The target is a DUF2589 domain-containing protein from Cyanobacteriota.

Target sequence: MSPNNKNLWGELPKNVEVRTPYLILKEQASILTQMTKGLLIGEVDRKPVLQNVFIARLRIRVPELNSYTYSVVDVQYPLKLYPLVIKDYTSSEQEIQCSSEQEFEVTLGKILSSDQVKRVISTLLAEIQSGDKVQEETF

Starting minibinder sequence: DEERERELLRYLEFILEMMEEAIRRYRVAKERSGSEDLMRGAENMFRFPEKEFEEILKEVENAEPLKREFERLVEEFRELLR

All structures and binding effects here are computed rather than measured, and they may be mistaken.

Problem: With the starting design as the template, what does p.Met18Arg + p.Leu38Val + p.Met45Gln do across binder helices 1 and 2?

Solution: Predicted affinity decreases, and the template stays. Binder Leu38 rests against target Tyr70, Val120 and Leu124, while both methionines only graze the target. The variant cannot be placed reliably. Shorter valine may underfill that hydrophobic patch, but any of the replacements could be responsible.

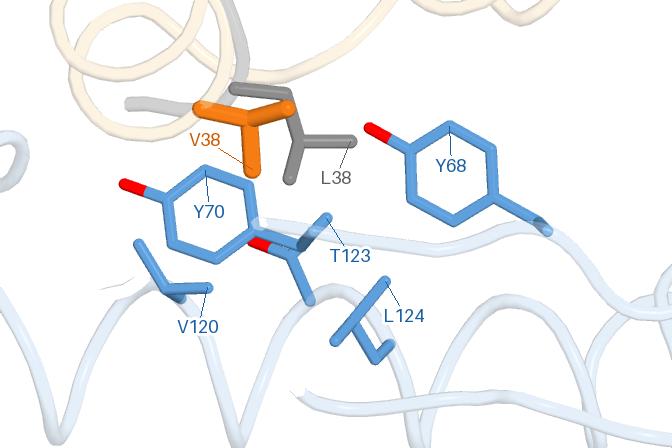
The p.Leu38Val site, with the old side chain gray, the new one orange, and target residues including Tyr70, Val120 and Leu124 blue. Dashes in these pictures mark polar contacts in a single prediction; only those that persist from model to model count as bonds in the text.

Problem: What follows from reversing a charge on binder helix 2 with p.Glu55Arg?

Solution: Predicted affinity increases, and Arg55 enters the template. Glu55 has no lasting partner, whereas arginine just reaches target Glu95. A positive charge plausibly suits this acidic neighbourhood, though so faint a contact is a thin explanation, and binder Glu52 loses its salt bridge to target Lys87.

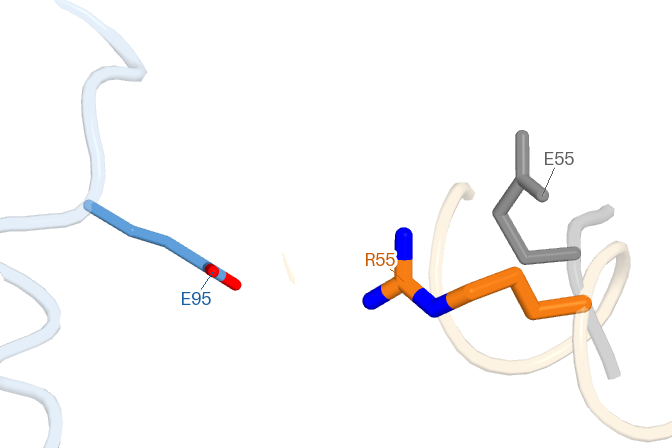
The p.Glu55Arg replacement beside target Glu95.

Problem: How does the binder fare with p.Tyr11Phe + p.Phe14Ser + p.Asp37Lys, in helices 1 and 2?

Solution: There is a large decrease in predicted affinity, so the step is discarded. Binder Tyr11 covers target Val49 and Leu50, binder Phe14 lies against target Lys47, Val49 and Ile55, and binder Asp37 forms a salt bridge with target Arg119. No dependable arrangement emerges for the variant. Losing the ring at 14 or setting lysine against arginine could each be costly, but neither is tested alone.

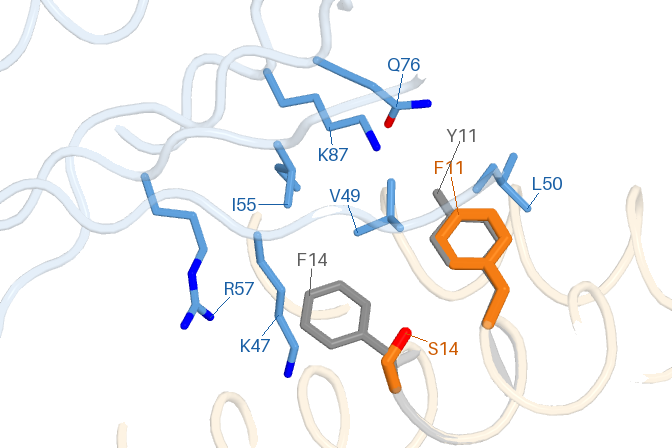
The p.Tyr11Phe + p.Phe14Ser replacements, overlaid on the template's pose near target Lys47, Val49, Leu50 and Ile55.

Problem: Does adding a hydroxyl on binder helix 1, through p.Phe14Tyr, make a difference?

Solution: Predicted affinity holds about level, and Phe14 stays. Tyrosine still lies against target Lys47 and Val49, though no longer Ile55. The shared aromatic ring probably does the work, with the hydroxyl finding no partner.

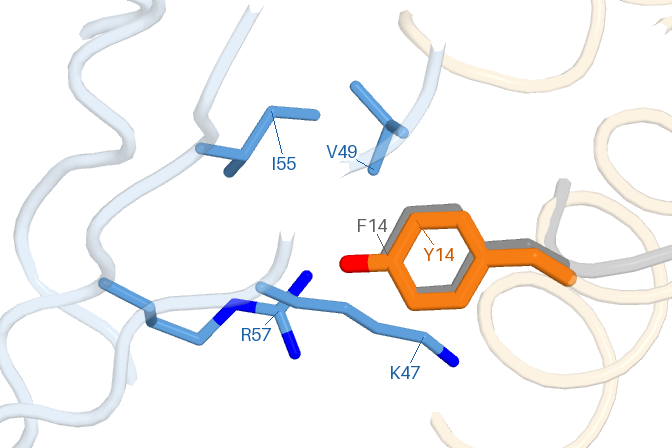
The p.Phe14Tyr replacement among target Lys47, Val49, Ile55 and Arg57.

Problem: What happens when p.Phe48Lys exchanges a ring for a charge on binder helix 2?

Solution: Predicted affinity decreases sharply, and the template keeps Phe48. Its ring contacts target Lys87, Tyr89 and the loop from Glu93 to Glu95, while the lysine variant's placement is uncertain. Despite the loop's acidity, this site seems to prefer a flat ring to a flexible cation.

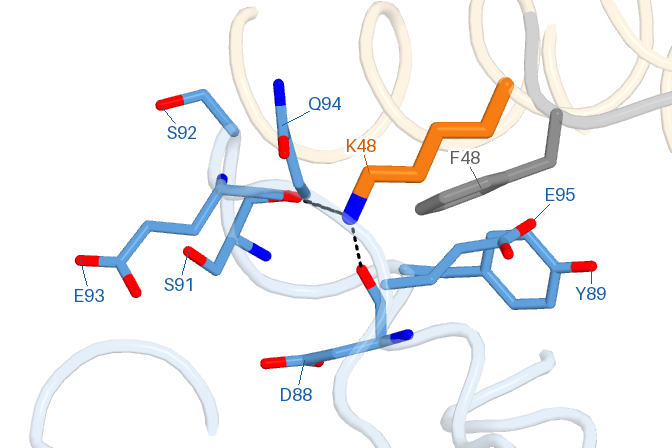
Target Tyr89 and the Ser91 to Glu95 loop around p.Phe48Lys.

Problem: What is the effect of p.Arg78Glu, a charge reversal on binder helix 3?

Solution: The step leaves predicted affinity essentially unchanged and is not adopted. Neither side chain engages the target steadily, which probably explains why either charge is tolerated.

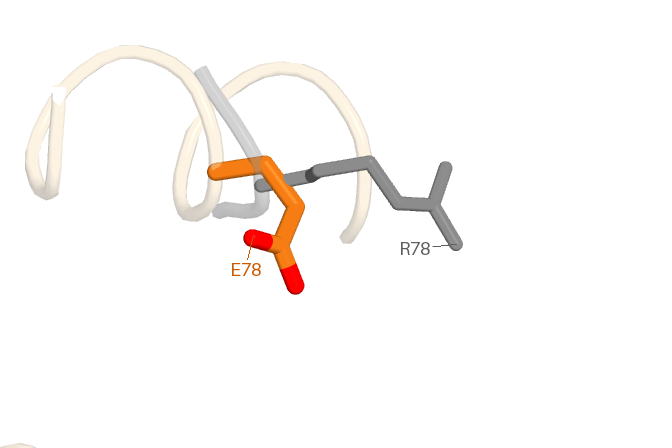
The p.Arg78Glu site, with no target residue close enough to draw.

Problem: How does binder helix 1 respond when p.Glu7Gln turns an acid into an amide?

Solution: Predicted affinity decreases steeply, so Glu7 remains. It leans on target Gln51, and the variant has no trustworthy bound position. That modest contact does not explain so large a loss.

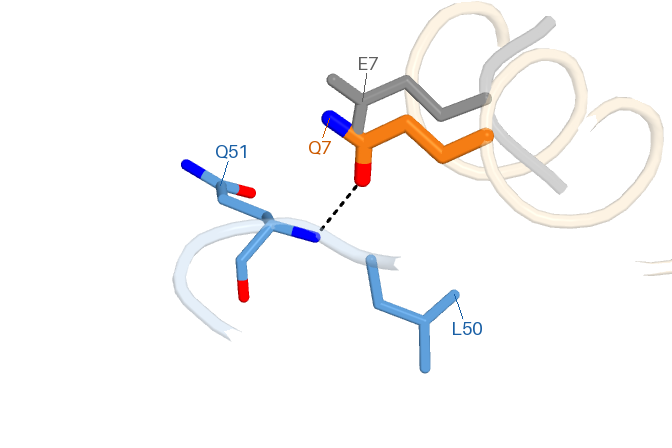
The p.Glu7Gln replacement near target Leu50 and Gln51.

Problem: What comes of placing an indole on binder helix 2 with p.Arg47Trp?

Solution: A large decrease in predicted affinity rules it out. Binder Arg47 lies along target Glu93, and tryptophan's contacts cannot be assigned with confidence. A bulky, neutral ring may be a poor substitute for a flexible positive group beside this glutamate.

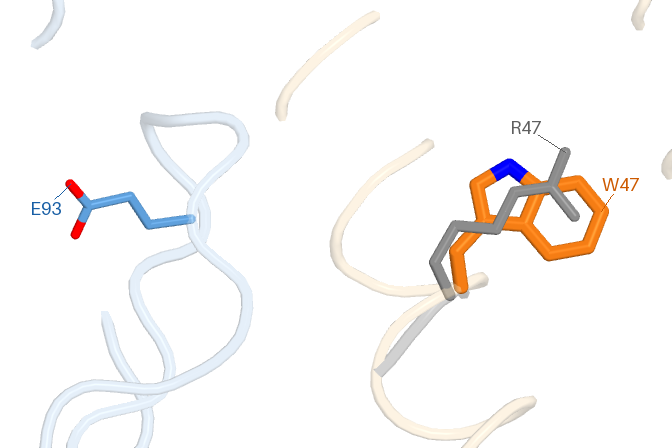
The p.Arg47Trp replacement next to target Glu93.

Problem: Where does p.Glu52Arg, another charge reversal on binder helix 2, take the design?

Solution: Predicted affinity decreases greatly, and Glu52 is retained. It has no steady contact in this template and the variant cannot be positioned reliably, so the cause is unclear. Its salt bridge to target Lys87 in the starting design suggests that arginine might meet repulsion there.

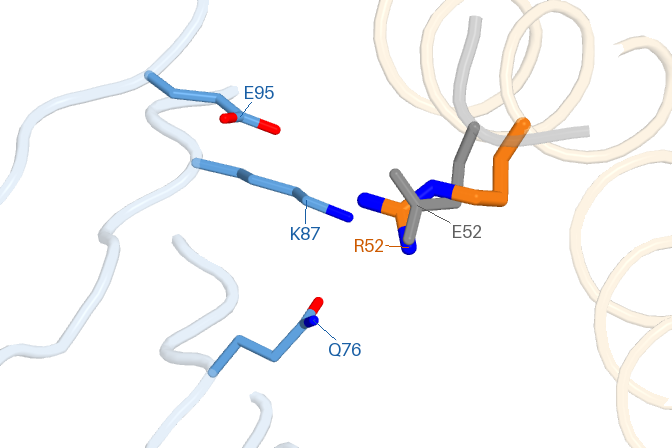
Target Gln76, Lys87 and Glu95 around p.Glu52Arg.

Problem: What is the combined effect of p.Arg32Lys + p.Phe48His + p.Pro49Gln on binder helices 1 and 2?

Solution: Together they decrease predicted affinity and are set aside. Binder Arg32 pairs with target Glu137 and touches target Phe139, binder Phe48 sits against target Tyr89 and its neighbours, and binder Pro49 has no steady partner. The variant's interface is too uncertain to show which replacement matters.

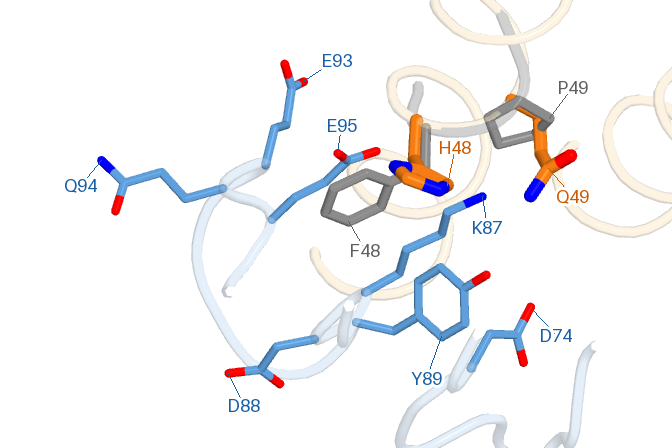
The p.Phe48His + p.Pro49Gln replacements, overlaid on the template's pose near target Lys87, Tyr89 and Glu93.

Problem: What does p.Phe48His do to the binder by itself?

Solution: Predicted affinity decreases, leaving the template as it is. Histidine retains contact with target Tyr89, Glu93 and Gln94 and hydrogen bonds to the backbone of target Asp88, but gives up target Lys87 and Glu95. Elsewhere, binder Tyr11 and Glu52 gain polar links to target Lys87, and binder Val28 leaves target Phe139. In this template, the new bonds apparently do not repay the lost packing.

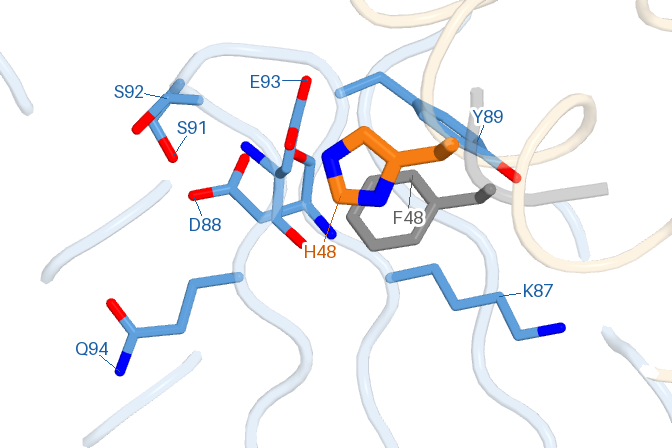
The p.Phe48His replacement with target Asp88, Tyr89, Glu93 and Gln94.

Problem: How does p.Arg25Gln, which removes a charge from binder helix 1, turn out?

Solution: Predicted affinity increases, and Gln25 is carried forward. Like arginine, glutamine touches target Thr69 and hydrogen bonds to its backbone and to target Ser71. The gains lie nearby: binder Glu21 forms salt bridges with target Arg57 and Arg59, and binder Met45 settles against target Ser71. Removing a positive charge one turn from Glu21 may free that acid to engage the target.

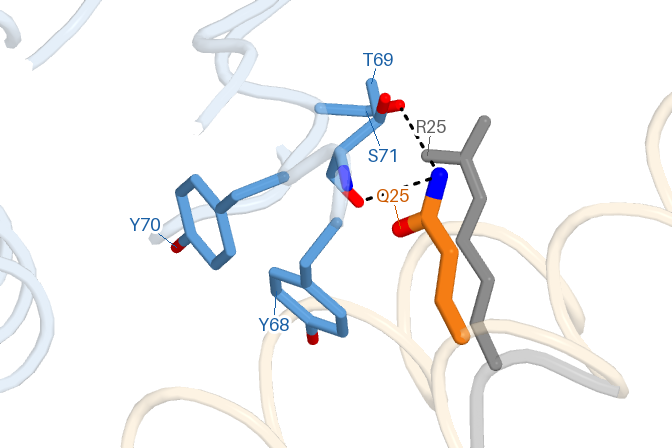
The p.Arg25Gln replacement along target Tyr68 to Ser71.

Problem: What if p.Leu38Gln puts a polar side chain on binder helix 2?

Solution: Predicted affinity decreases heavily, so Leu38 stays. Leucine nestles among target Tyr68, Tyr70, Val120, Thr123 and Leu124. Glutamine keeps only Tyr68, to which it hydrogen bonds, and Val120. Binder Gln25 also loses its bond to the target Thr69 backbone. Burying an amide probably costs more here than the new bond returns.

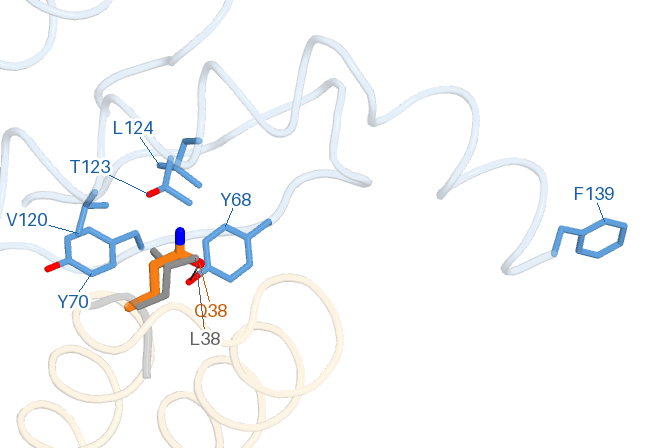
Target Tyr68, Tyr70, Val120, Thr123 and Leu124 around p.Leu38Gln.

Problem: What results from p.Pro49Gln alone, within binder helix 2?

Solution: This step increases predicted affinity and becomes the template. Proline has no steady target contact, whereas glutamine hydrogen bonds to target Tyr89. Restoring a backbone NH may also steady the helix. The gain comes even though binder Glu7 loses its contact with target Leu50 and its bond to the target Gln51 backbone.

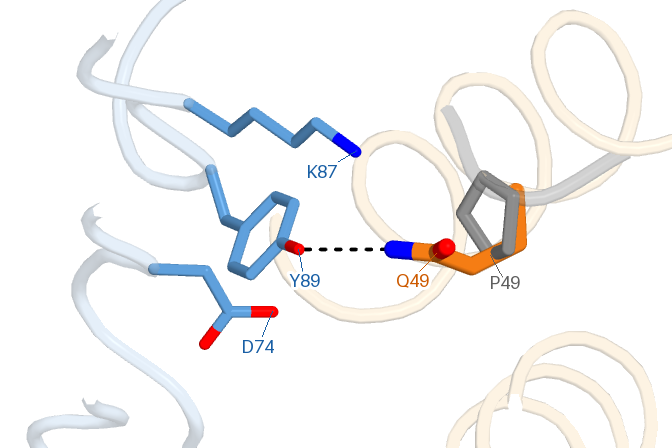
The p.Pro49Gln replacement near target Asp74, Lys87 and Tyr89.

Problem: Does an aromatic ring on binder helix 2, from p.Met45Phe, change anything?

Solution: Predicted affinity barely moves, and Met45 is kept. Both side chains meet target Ser71 and Tyr89. Phenylalanine also reaches target Arg57, but binder Glu21 loses its salt bridge to target Arg59, so the effects may cancel.

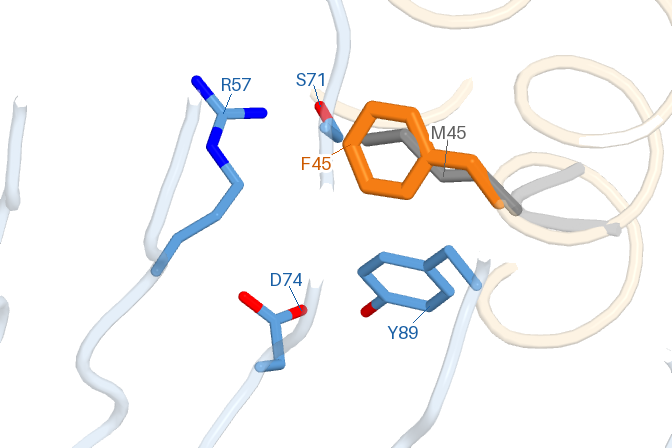
The p.Met45Phe replacement among target Arg57, Ser71, Asp74 and Tyr89.

Problem: How do the smaller side chains of p.Met18Ser + p.Val28Ala + p.Phe48His perform on binder helices 1 and 2?

Solution: Predicted affinity increases, and all three join the template. Binder Ser18 hydrogen bonds to target Arg57, which methionine merely rested on, and binder Ala28 keeps valine's contact with target Tyr68. Binder His48 covers less than phenylalanine but holds target Tyr89, Glu93 and Gln94 and bonds to the Glu93 backbone.

Binder Glu17 gains a salt bridge to target Lys47, binder Glu21 bonds to target Ser71, and binder Gln25 shifts from target Thr69 to Tyr68. Smaller side chains may let the helices reseat. No single replacement can take the credit, especially as His48 alone was unfavorable in an earlier template.

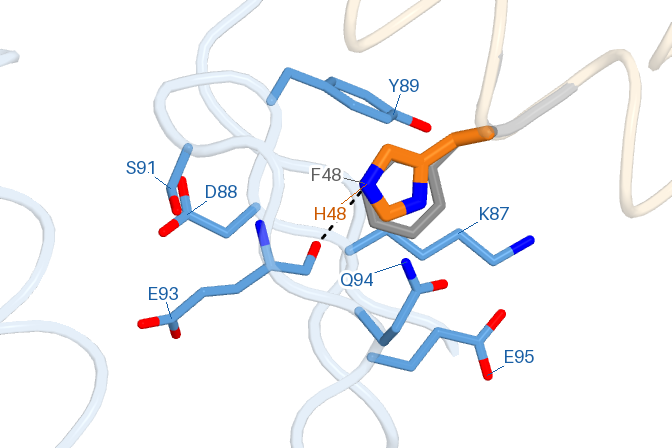
The p.Phe48His site with target Tyr89, Glu93, Gln94 and Glu95.

Problem: What does exchanging an amide for a thioether, p.Gln25Met, do on binder helix 1?

Solution: Predicted affinity is much the same, and Gln25 remains. Both residues lie against target Tyr68 and Tyr70 and bond to Tyr68 through their own backbone. Methionine trades a hydrogen bond to the target Ser71 backbone for packing against that residue, seemingly an even exchange.

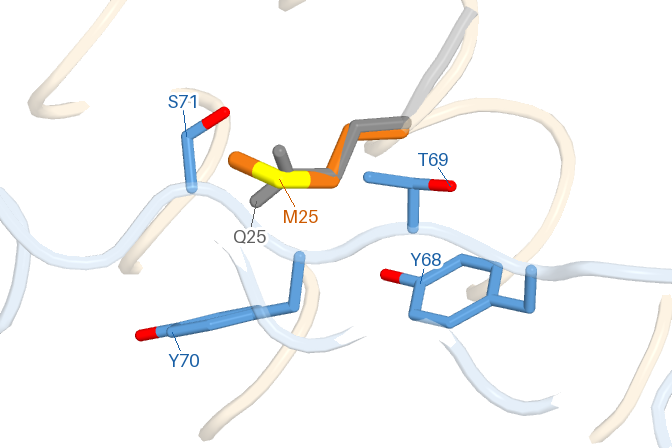
The p.Gln25Met replacement beside target Tyr68 to Ser71.

Problem: How does p.Glu7Gln on binder helix 1 behave in the present template?

Solution: Predicted affinity stays about level, and Glu7 is retained. Glutamine still touches target Gln51 but lacks glutamate's hydrogen bond to its backbone. The same replacement was very costly earlier, so contacts acquired since may have made the interface less dependent on this position.

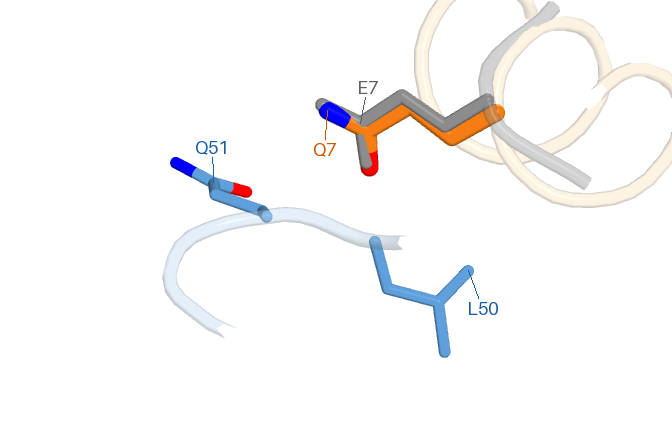
Target Leu50 and Gln51 beside p.Glu7Gln.

The best design overall carries p.Met18Ser + p.Arg25Gln + p.Val28Ala + p.Phe48His + p.Pro49Gln + p.Glu55Arg. Its interface is confidently modelled, and its predicted affinity is far above that of the start.

Final sequence: DEERERELLRYLEFILESMEEAIRQYRAAKERSGSEDLMRGAENMFRHQEKEFERILKEVENAEPLKREFERLVEEFRELLR

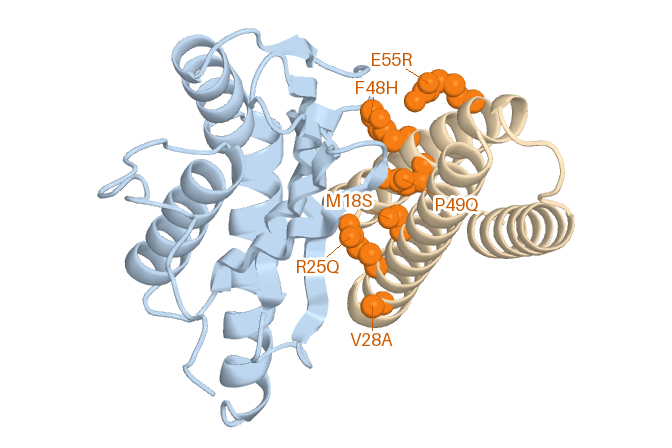
The whole final complex, with the target pale blue, the binder pale orange, and side chains that differ from the start as orange spheres.

What, then, does this target want? The predictions favor hydrophobic anchors on the binder: leucine at 38 for the patch around target Tyr70, Val120 and Leu124, and an aromatic ring at 14 over target Lys47 and Val49. They also favor a ring at binder position 48 beside target Tyr89, with histidine succeeding only in the later combination with Ser18 and Ala28. Methionine and phenylalanine serve equally at 45.

Around these anchors, the predictions favor polar partners: binder Glu17, Ser18 and Glu21 facing target Lys47, Arg57 and Arg59, and glutamine rather than proline at 49 for target Tyr89. They prefer a neutral residue at binder position 25 and arginine at 55. They disfavor an amide at 38, lysine at 48, tryptophan at 47 and arginine at 52, and they leave glutamate as the safer choice at 7, where the cost of glutamine depends on the rest of the binder.